Side-chain swaps in a nanobody modelled against a bacterial DUF302 protein

The target was a bacterial DUF302 domain-containing protein, possibly represented by a single domain. Its site consisted of one face of a helix and a neighbouring strand. All structures and outcomes described here came from model predictions, and none was measured experimentally.

Target sequence: MSYHFTVTLTCPFDEALEKATAALKAKGLGVLTTINVQNAMKEKLGEDINPYMILGACSPSHAFKAIQAEDKIGVMLPCNVLVQQKDDGKIEISIVDPVASMSAIHNDALGEVALEVQSLLKGVARDLEASA

Starting nanobody (VHH) sequence: QVQLVESGGGLVQPGGSLRLSCVDSRSIDNIIYDNWYRQAPGKERELVAALVNGRYPVYADSVKGRFTISRDNAKNTVYLQMRDLKPEDTAVYYCNLEQEGGWFDSPWGQGTQVTVSS

Backbone model:
């Protein structure tokens, strides 16, 4: 079972990052945190990697429902979206599949919330493909 | 105590134009979204437009092609240029800002009323 949906774009990395951030907002999954892994690897280890940005996105209403169903669910939040530049210069945007990521949690009440969020994230992937 | 200040609303005829302004006196950094929302009587507050990193716009379908969001960093001001206004655009318009590290941690201003009627 794959744990992500991946879209490929050919635009520059910074433009792809802005497109991903906008597409998430349009679906109510606003970005609340970012992690610049490329900068972290250079700063902490002196290692060079391609651009690699983790976006933490969340829908407050779905997060609230998830917390009500499973009080420790915060260990699986927010929904991570990865934007990375590949060696050929293309950009991949990989979006977590919440159904797959929550499959280890044996709580049926989460199932509906996970499916709703999955539907929204699939919509984000479609919108990004359409803008490619 | 510090608030976002919306201005530029008013009464306008259908087909008219207005430009809304939103000033944030705190000069917040690390802003991910500059947002304009609106709320008509008896309805939920809805996103009208967002500006990602001060550059990349997102619009609600109902306003696409008629409204333009922009930011002037020197004035710490976000604008919503509204053209071809319609009666259904009548609402109180609110701005807010979303910054990194804050989960929807943005102050609401008082809003500015836009009324479109003949």
């Amino acid at each position: 079972m794959s744990y992500h949906f991946t879209v490929t774009l050919t635009c520059p990395f910074d433009e792809a990052l802005e497109k991903a951030t906008a597409a998430l907002k349009a679906k109510g999954l606003g970005v609340l945190t970012t992690i610049n892994v490329q900068n972290a690897m250079k700063e902490k280890l002196g290692e060079d990697i391609n651009p690699y940005m983790i976006l933490g996105a969340c829908s407050p209403s779905h997060a609230f429902k998830a917390i009500q169903a499973e009080d420790k669910i915060g260990v699986m939040l927010p929904c991570n979206v990865l934007v990375q530049q590949k060696d050929d210069g293309k950009i991949e945007i990989s979006i977590v599949d919440p159904v797959a990521s929550m499959s280890a949690i044996h709580n049926d009440a989460l199932g509906e919330v996970a499916l709703e969020v999955q539907s929204l994230l699939k919509g984000v992937a479609r919108d990004l493909e359409a803008s490619a | 105590q510090v608030q976002l200040v919306e201005s530029g609303g008013g009464l306008v005829q259908p087909g008219g134009s207005l430009r809304l302004s939103c000033v944030d006196s705190r000069s917040i950094d690390n802003i991910i979204y500059d947002n304009w929302y609106r709320q008509a009587p008896g309805k939920e507050r809805e996103l009208v437009a967002a500006l990602v990193n001060g550059r990349y716009p997102v619009y609600a379908d109902s306003v696409k092609g008629r409204f333009t969001i922009s930011r002037d960093n020197a004035k710490n001001t976000v604008y919503l240029q509204m053209r071809d206004l319609k009666p259904e655009d009548t609402a109180v318009y609110y701005c807010n800002l979303e910054q990194e590290g804050g989960w929807f941690d943005s102050p609401w201003g008082q809003g500015t009323q836009v009324t479109v009627s003949s």

Numbering ran sequentially along each chain, without an antibody scheme. The site spanned target L17 to A26 on the helix and target G30 to T34 on the strand. Below, target residues are labelled as such, and all others belong to the binder. Each mutant was made from the best design so far, called the current lead, and compared with it.

R55E sharply decreased predicted affinity. In CDR2, R55 had formed a salt bridge with target E18, whereas the mutant could not be placed reliably. Reversing the charge probably turned that attraction into repulsion.

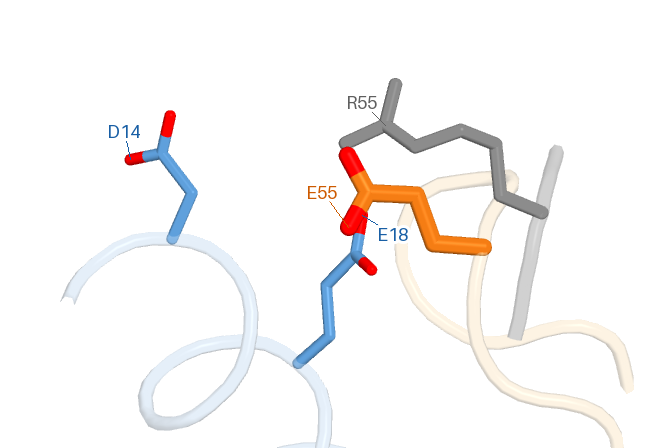
R55E laid onto the earlier pose near target D14 and E18, with the old side chain gray, the new one orange and target residues blue. Each close-up shows one of several predicted models, with close polar atoms joined by dashes; the discussion ignores those that don't recur across predictions.

I32V/R55Y made the modelled interaction much weaker and left the binding geometry uncertain. I32, in CDR1, had rested against target V31 and L32. Valine has less hydrophobic reach, and tyrosine cannot replace the R55 salt bridge, so either swap could have been responsible.

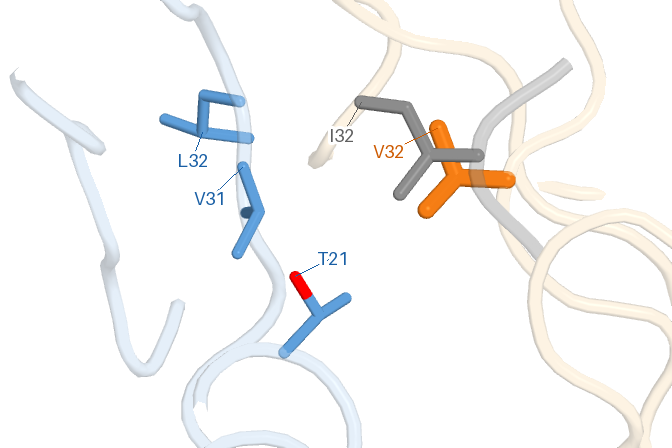
The I32V swap beside target T21, V31 and L32.

With Y33T, predicted affinity fell steeply. Y33, in CDR1, had hydrogen-bonded to the backbone of target T21 and V31 while lying against target T21, K25, G30 and V31. No dependable pose emerged, plausibly because threonine was too short to bridge helix and strand.

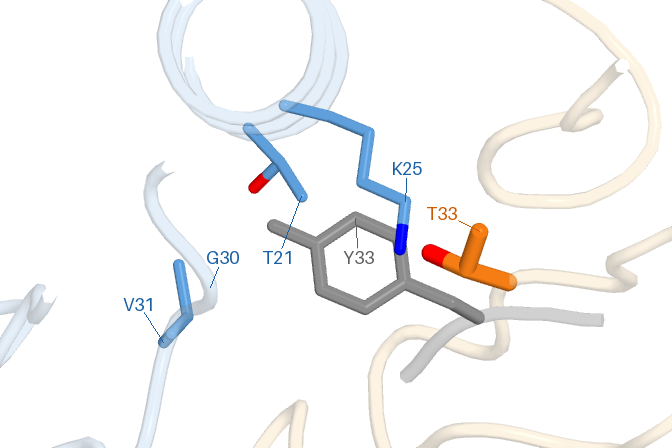
Y33T with target T21, K25, G30 and V31.

Y33H also gave a far weaker modelled interaction, without a settled pose. Histidine kept an aromatic ring and hydrogen-bonding ability, but probably could not reach the backbone groups served by the tyrosine hydroxyl.

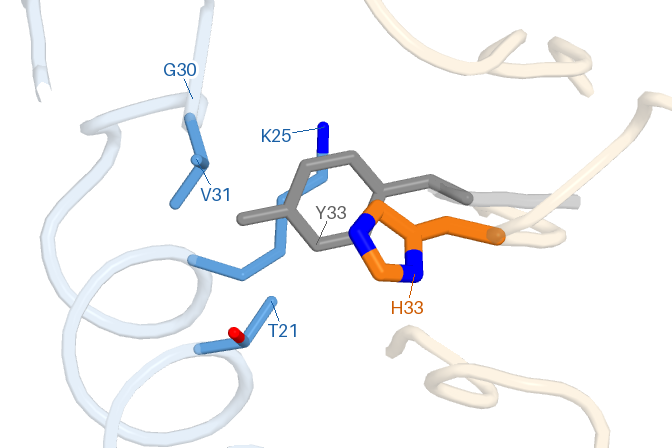
Y33H beside target T21, K25, G30 and V31.

Predicted affinity decreased for Y33L/G101V, whose placement was again uncertain. Leucine lacked the Y33 hydroxyl, and valine may have strained CDR3 where G101 had made a backbone-to-backbone hydrogen bond with target L32. The two effects could not be separated.

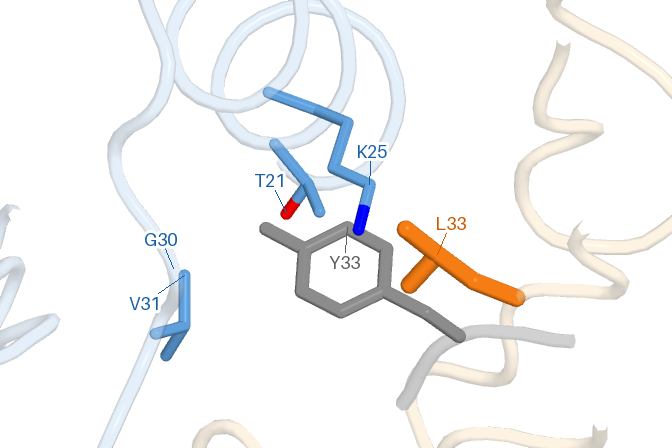
The Y33L swap among target T21, K25, G30 and V31.

E100D increased predicted affinity and became the current lead. In CDR3, E100 had contacted target T34 and hydrogen-bonded to its side chain and backbone. D100 kept these interactions and added packing and a hydrogen bond with target T33, while V52 gained contact with target E18. The shorter side chain apparently placed its carboxylate better between the adjacent threonines.

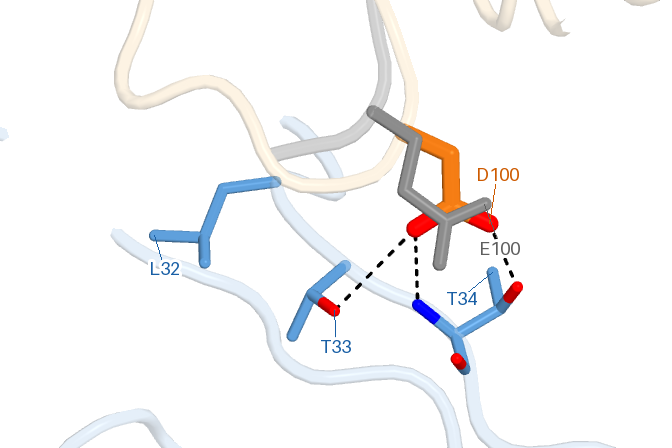
E100D next to target L32, T33 and T34.

The modelled interaction became much weaker with A50M/Y56H, and no reliable complex was obtained. In CDR2, A50 had sat against target K25, and Y56 had covered target E18, K19 and A22. Methionine may have crowded the lysine, or the more polar histidine may have suited the helix face poorly.

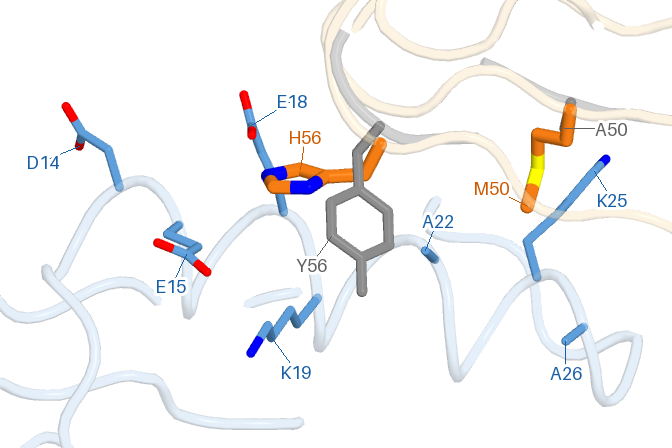
A50M/Y56H laid onto the earlier pose near target E18, K19, A22 and K25.

R55Q/Y56W caused a large drop in predicted affinity and left the pose unresolved. Glutamine removed the charge that had paired with target E18, and tryptophan added bulk at a position facing the helix. Neither swap was tested alone.

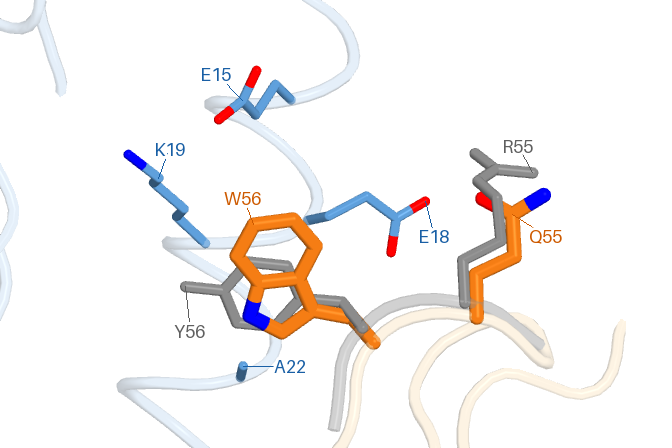
R55Q/Y56W with target E15, E18, K19 and A22.

For N53V, the modelled interaction was far weaker, with no trustworthy placement. N53, in CDR2, had only grazed target E18, so its contacts did not explain the loss. Valine branches close to the backbone and may have disturbed the loop.

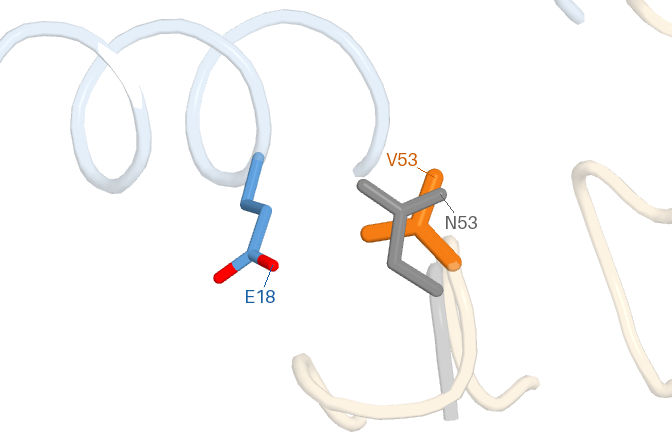
N53V laid onto the earlier pose beside target E18.

I32N markedly decreased predicted affinity. In the current lead, I32 had leaned on target V31, but the mutant found no convincing pose. A polar amide was probably a poor partner for this hydrophobic part of the strand.

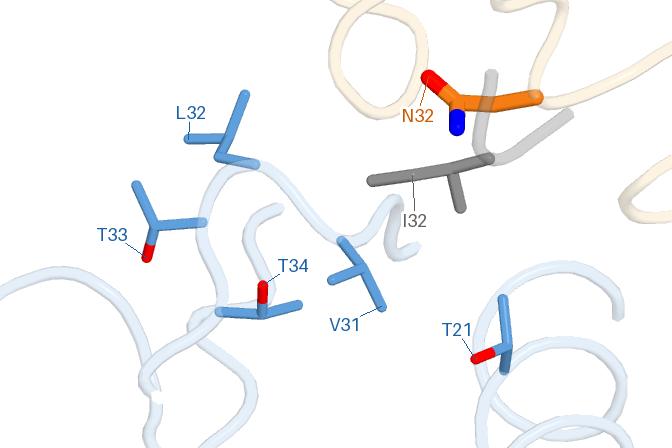
I32N near target T21, V31, L32, T33 and T34.

V52Y/D100G likewise weakened the modelled interaction greatly and could not be positioned with confidence. V52, in CDR2, had fitted against target E18, T21 and A22, where tyrosine may have been too large. Glycine also removed the side chain that had hydrogen-bonded to target T33 and T34, so the cause remained ambiguous.

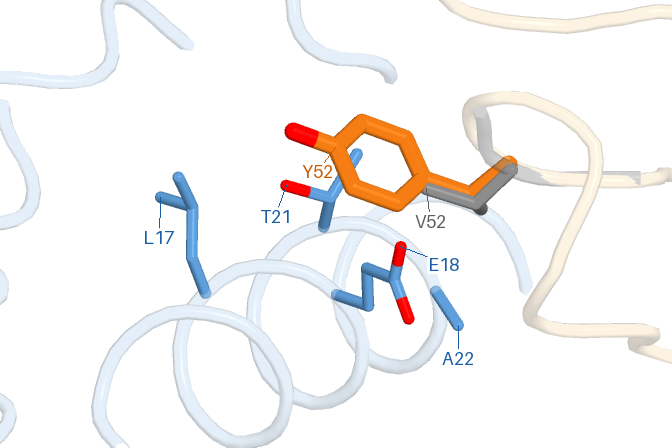
V52Y laid onto the earlier pose against target L17, E18, T21 and A22.

With N53Y/Y56L, the modelled interaction grew stronger, and both swaps joined E100D in the current lead. Where N53 had made only marginal contact, Y53 lay against target E18 and T21. L56 retained the contacts with target E18 and A22, though not target K19 in this model. N35 gained a hydrogen bond to target K25, and V52 lost contact with target E18. The new ring may have improved coverage of the helix, but neither swap could be credited alone.

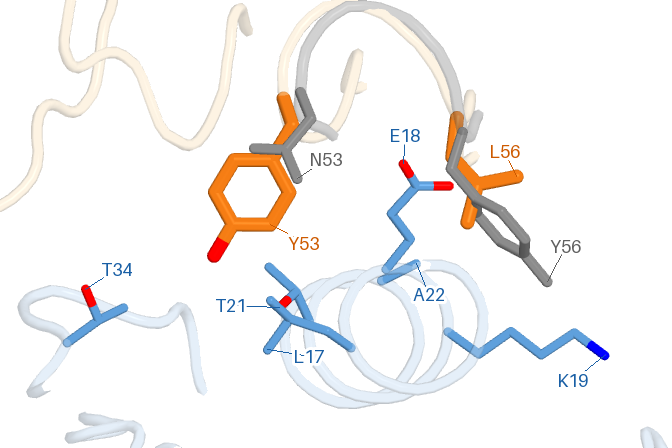
N53Y/Y56L with target L17, E18, K19, T21, A22 and T34.

Y53T lowered predicted affinity substantially and gave no reliable pose. Threonine probably could not reproduce the ring's contact with target E18 and T21. Like the valine tried there earlier, it is also branched near the backbone, a shape this loop may not accommodate.

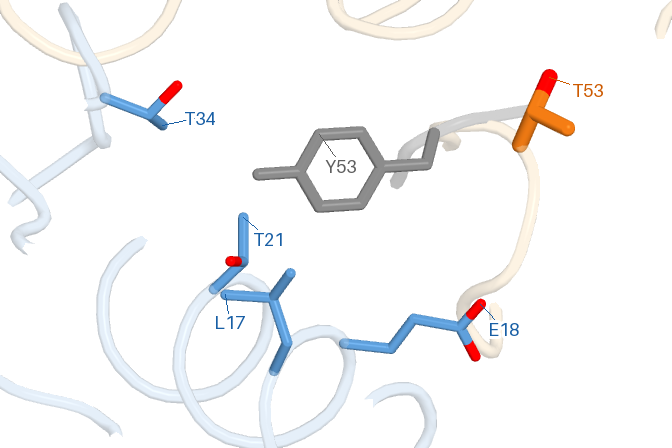
Y53T laid onto the earlier pose near target L17, E18, T21 and T34.

Predicted affinity increased with V52A, which was carried into the current lead. Alanine preserved the contacts that valine had made with target T21 and A22. R55 gained packing against target E18, although the hydrogen bond from N35 to target K25 disappeared. The smaller side chain may have let CDR2 settle more comfortably on the helix.

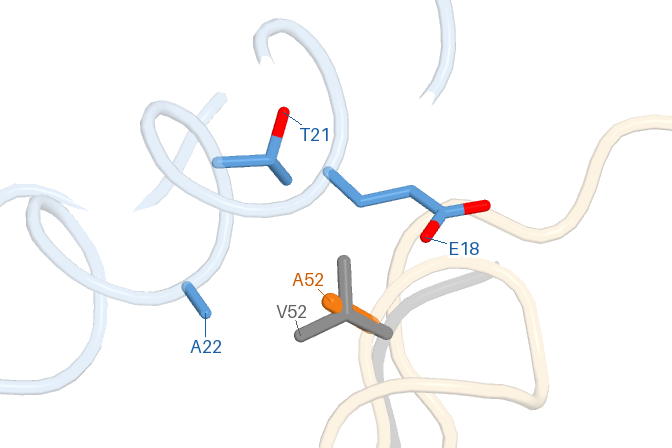
V52A facing target E18, T21 and A22.

L56N/E98L produced a much weaker modelled interaction and shifted the pose. In the current lead, L56 had contacted target E18, K19 and A22, and E98 in CDR3 had formed a salt bridge with target K25. Afterwards, N56 merely brushed target D14, and L98 scarcely reached target V31. I32 lost target V31, and Y33 lost both its packing with target K25 and its hydrogen bond to the target T21 backbone. New contacts, from L47 to target E18 and from Y53 to target T34 and L55, evidently did not compensate. Either swap might have triggered the shift.

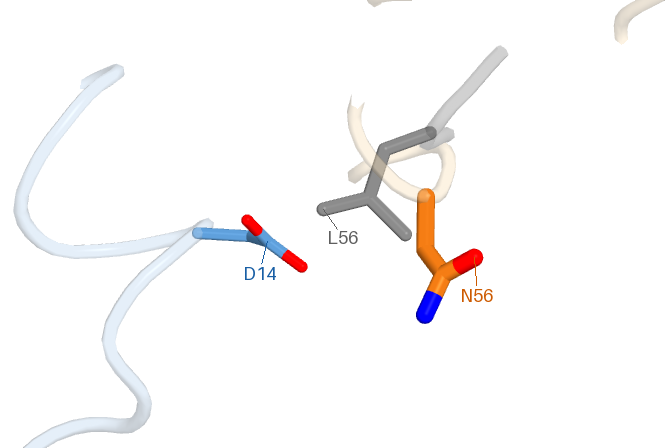
L56N near target D14, with the old binder laid onto the new pose.

L56R brought a steep decrease in predicted affinity, and its pose was uncertain. Leucine had offered a nonpolar surface to target A22 and the side chains of target E18 and K19. Arginine could in principle pair with the glutamate, but its length and its charge near the lysine may have outweighed that benefit.

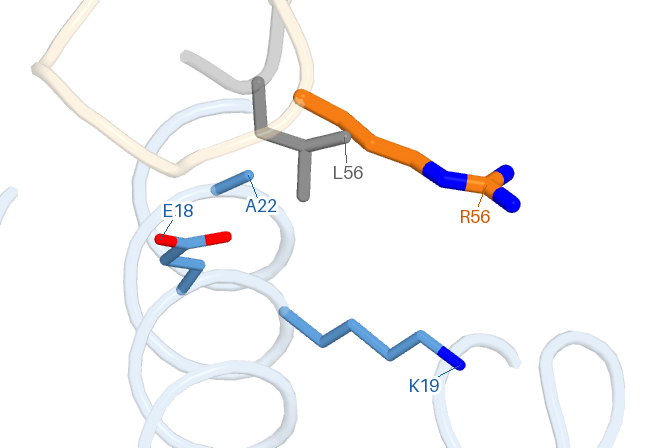
L56R laid onto the earlier pose beside target E18, K19 and A22.

G102S left predicted affinity essentially unchanged and was not carried forward. Both glycine and serine at this CDR3 position made only glancing contact with target L32, suggesting that it lay at the edge of the interface.

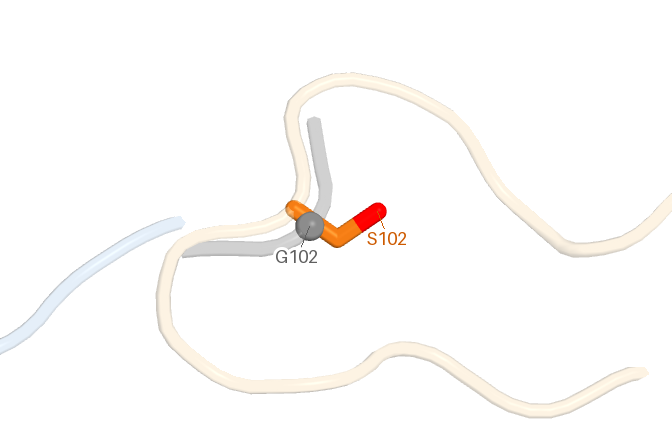
G102S, with no target residue close enough to be drawn.

Y33L, now tested alone, made the modelled interaction far weaker. Leucine still contacted target T21 and K25, but lost target G30 and V31 along with the hydrogen bonds to the target backbone. A hydrogen bond from Y53 to target T21 also disappeared. Together with the threonine and histidine mutants, this suggested that position 33 needed both the reach and the hydroxyl of tyrosine.

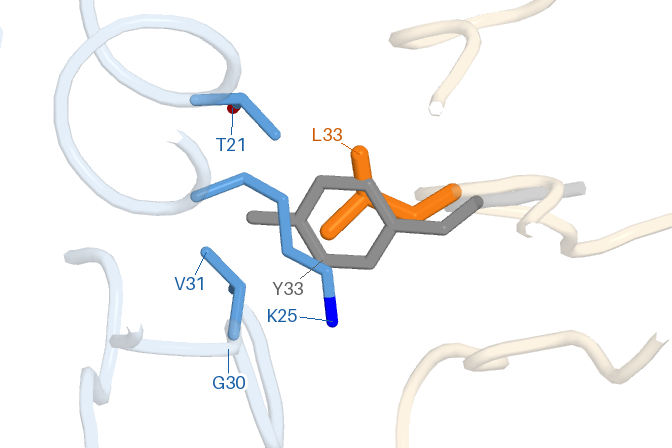
Y33L alongside target T21, K25, G30 and V31.

The best design overall was V52A/N53Y/Y56L/E100D. Its predicted affinity was much higher than that of the starting nanobody, and its interface was modelled with moderate confidence.

Final sequence: QVQLVESGGGLVQPGGSLRLSCVDSRSIDNIIYDNWYRQAPGKERELVAALAYGRLPVYADSVKGRFTISRDNAKNTVYLQMRDLKPEDTAVYYCNLEQDGGWFDSPWGQGTQVTVSS

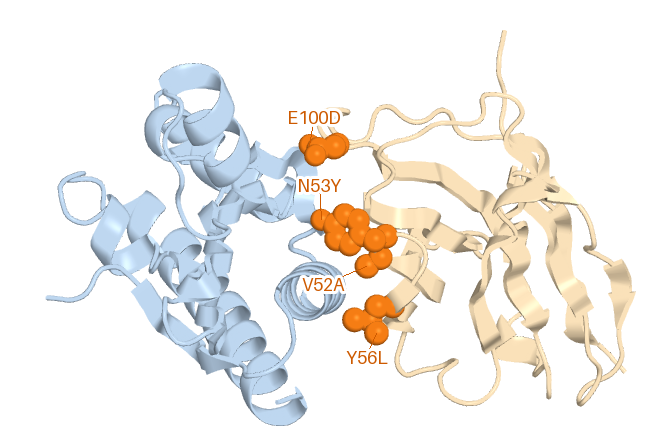
The whole final complex, with the target pale blue, the binder pale orange and the side chains that differ from the start shown as orange spheres.

Taken together, the predictions favored Y33 as the link between helix and strand. Along the helix, they favored a small residue at 52, tyrosine at 53 against target L17, E18 and T21, a positive charge at 55 for target E18, and leucine at 56, although leucine was never compared with tyrosine in isolation. Along the strand, they favored hydrophobic I32 against target V31 and the short carboxylate of D100 at target T33 and T34. The final model also retained Y37, L47, A50 and E98 around target K25, and G101 and W103 at target L32, but none of these was varied alone. The changes to avoid, according to the predictions, were shorter replacements for Y33, a polar amide at 32, valine or threonine at 53, a negative charge at 55 and arginine at 56.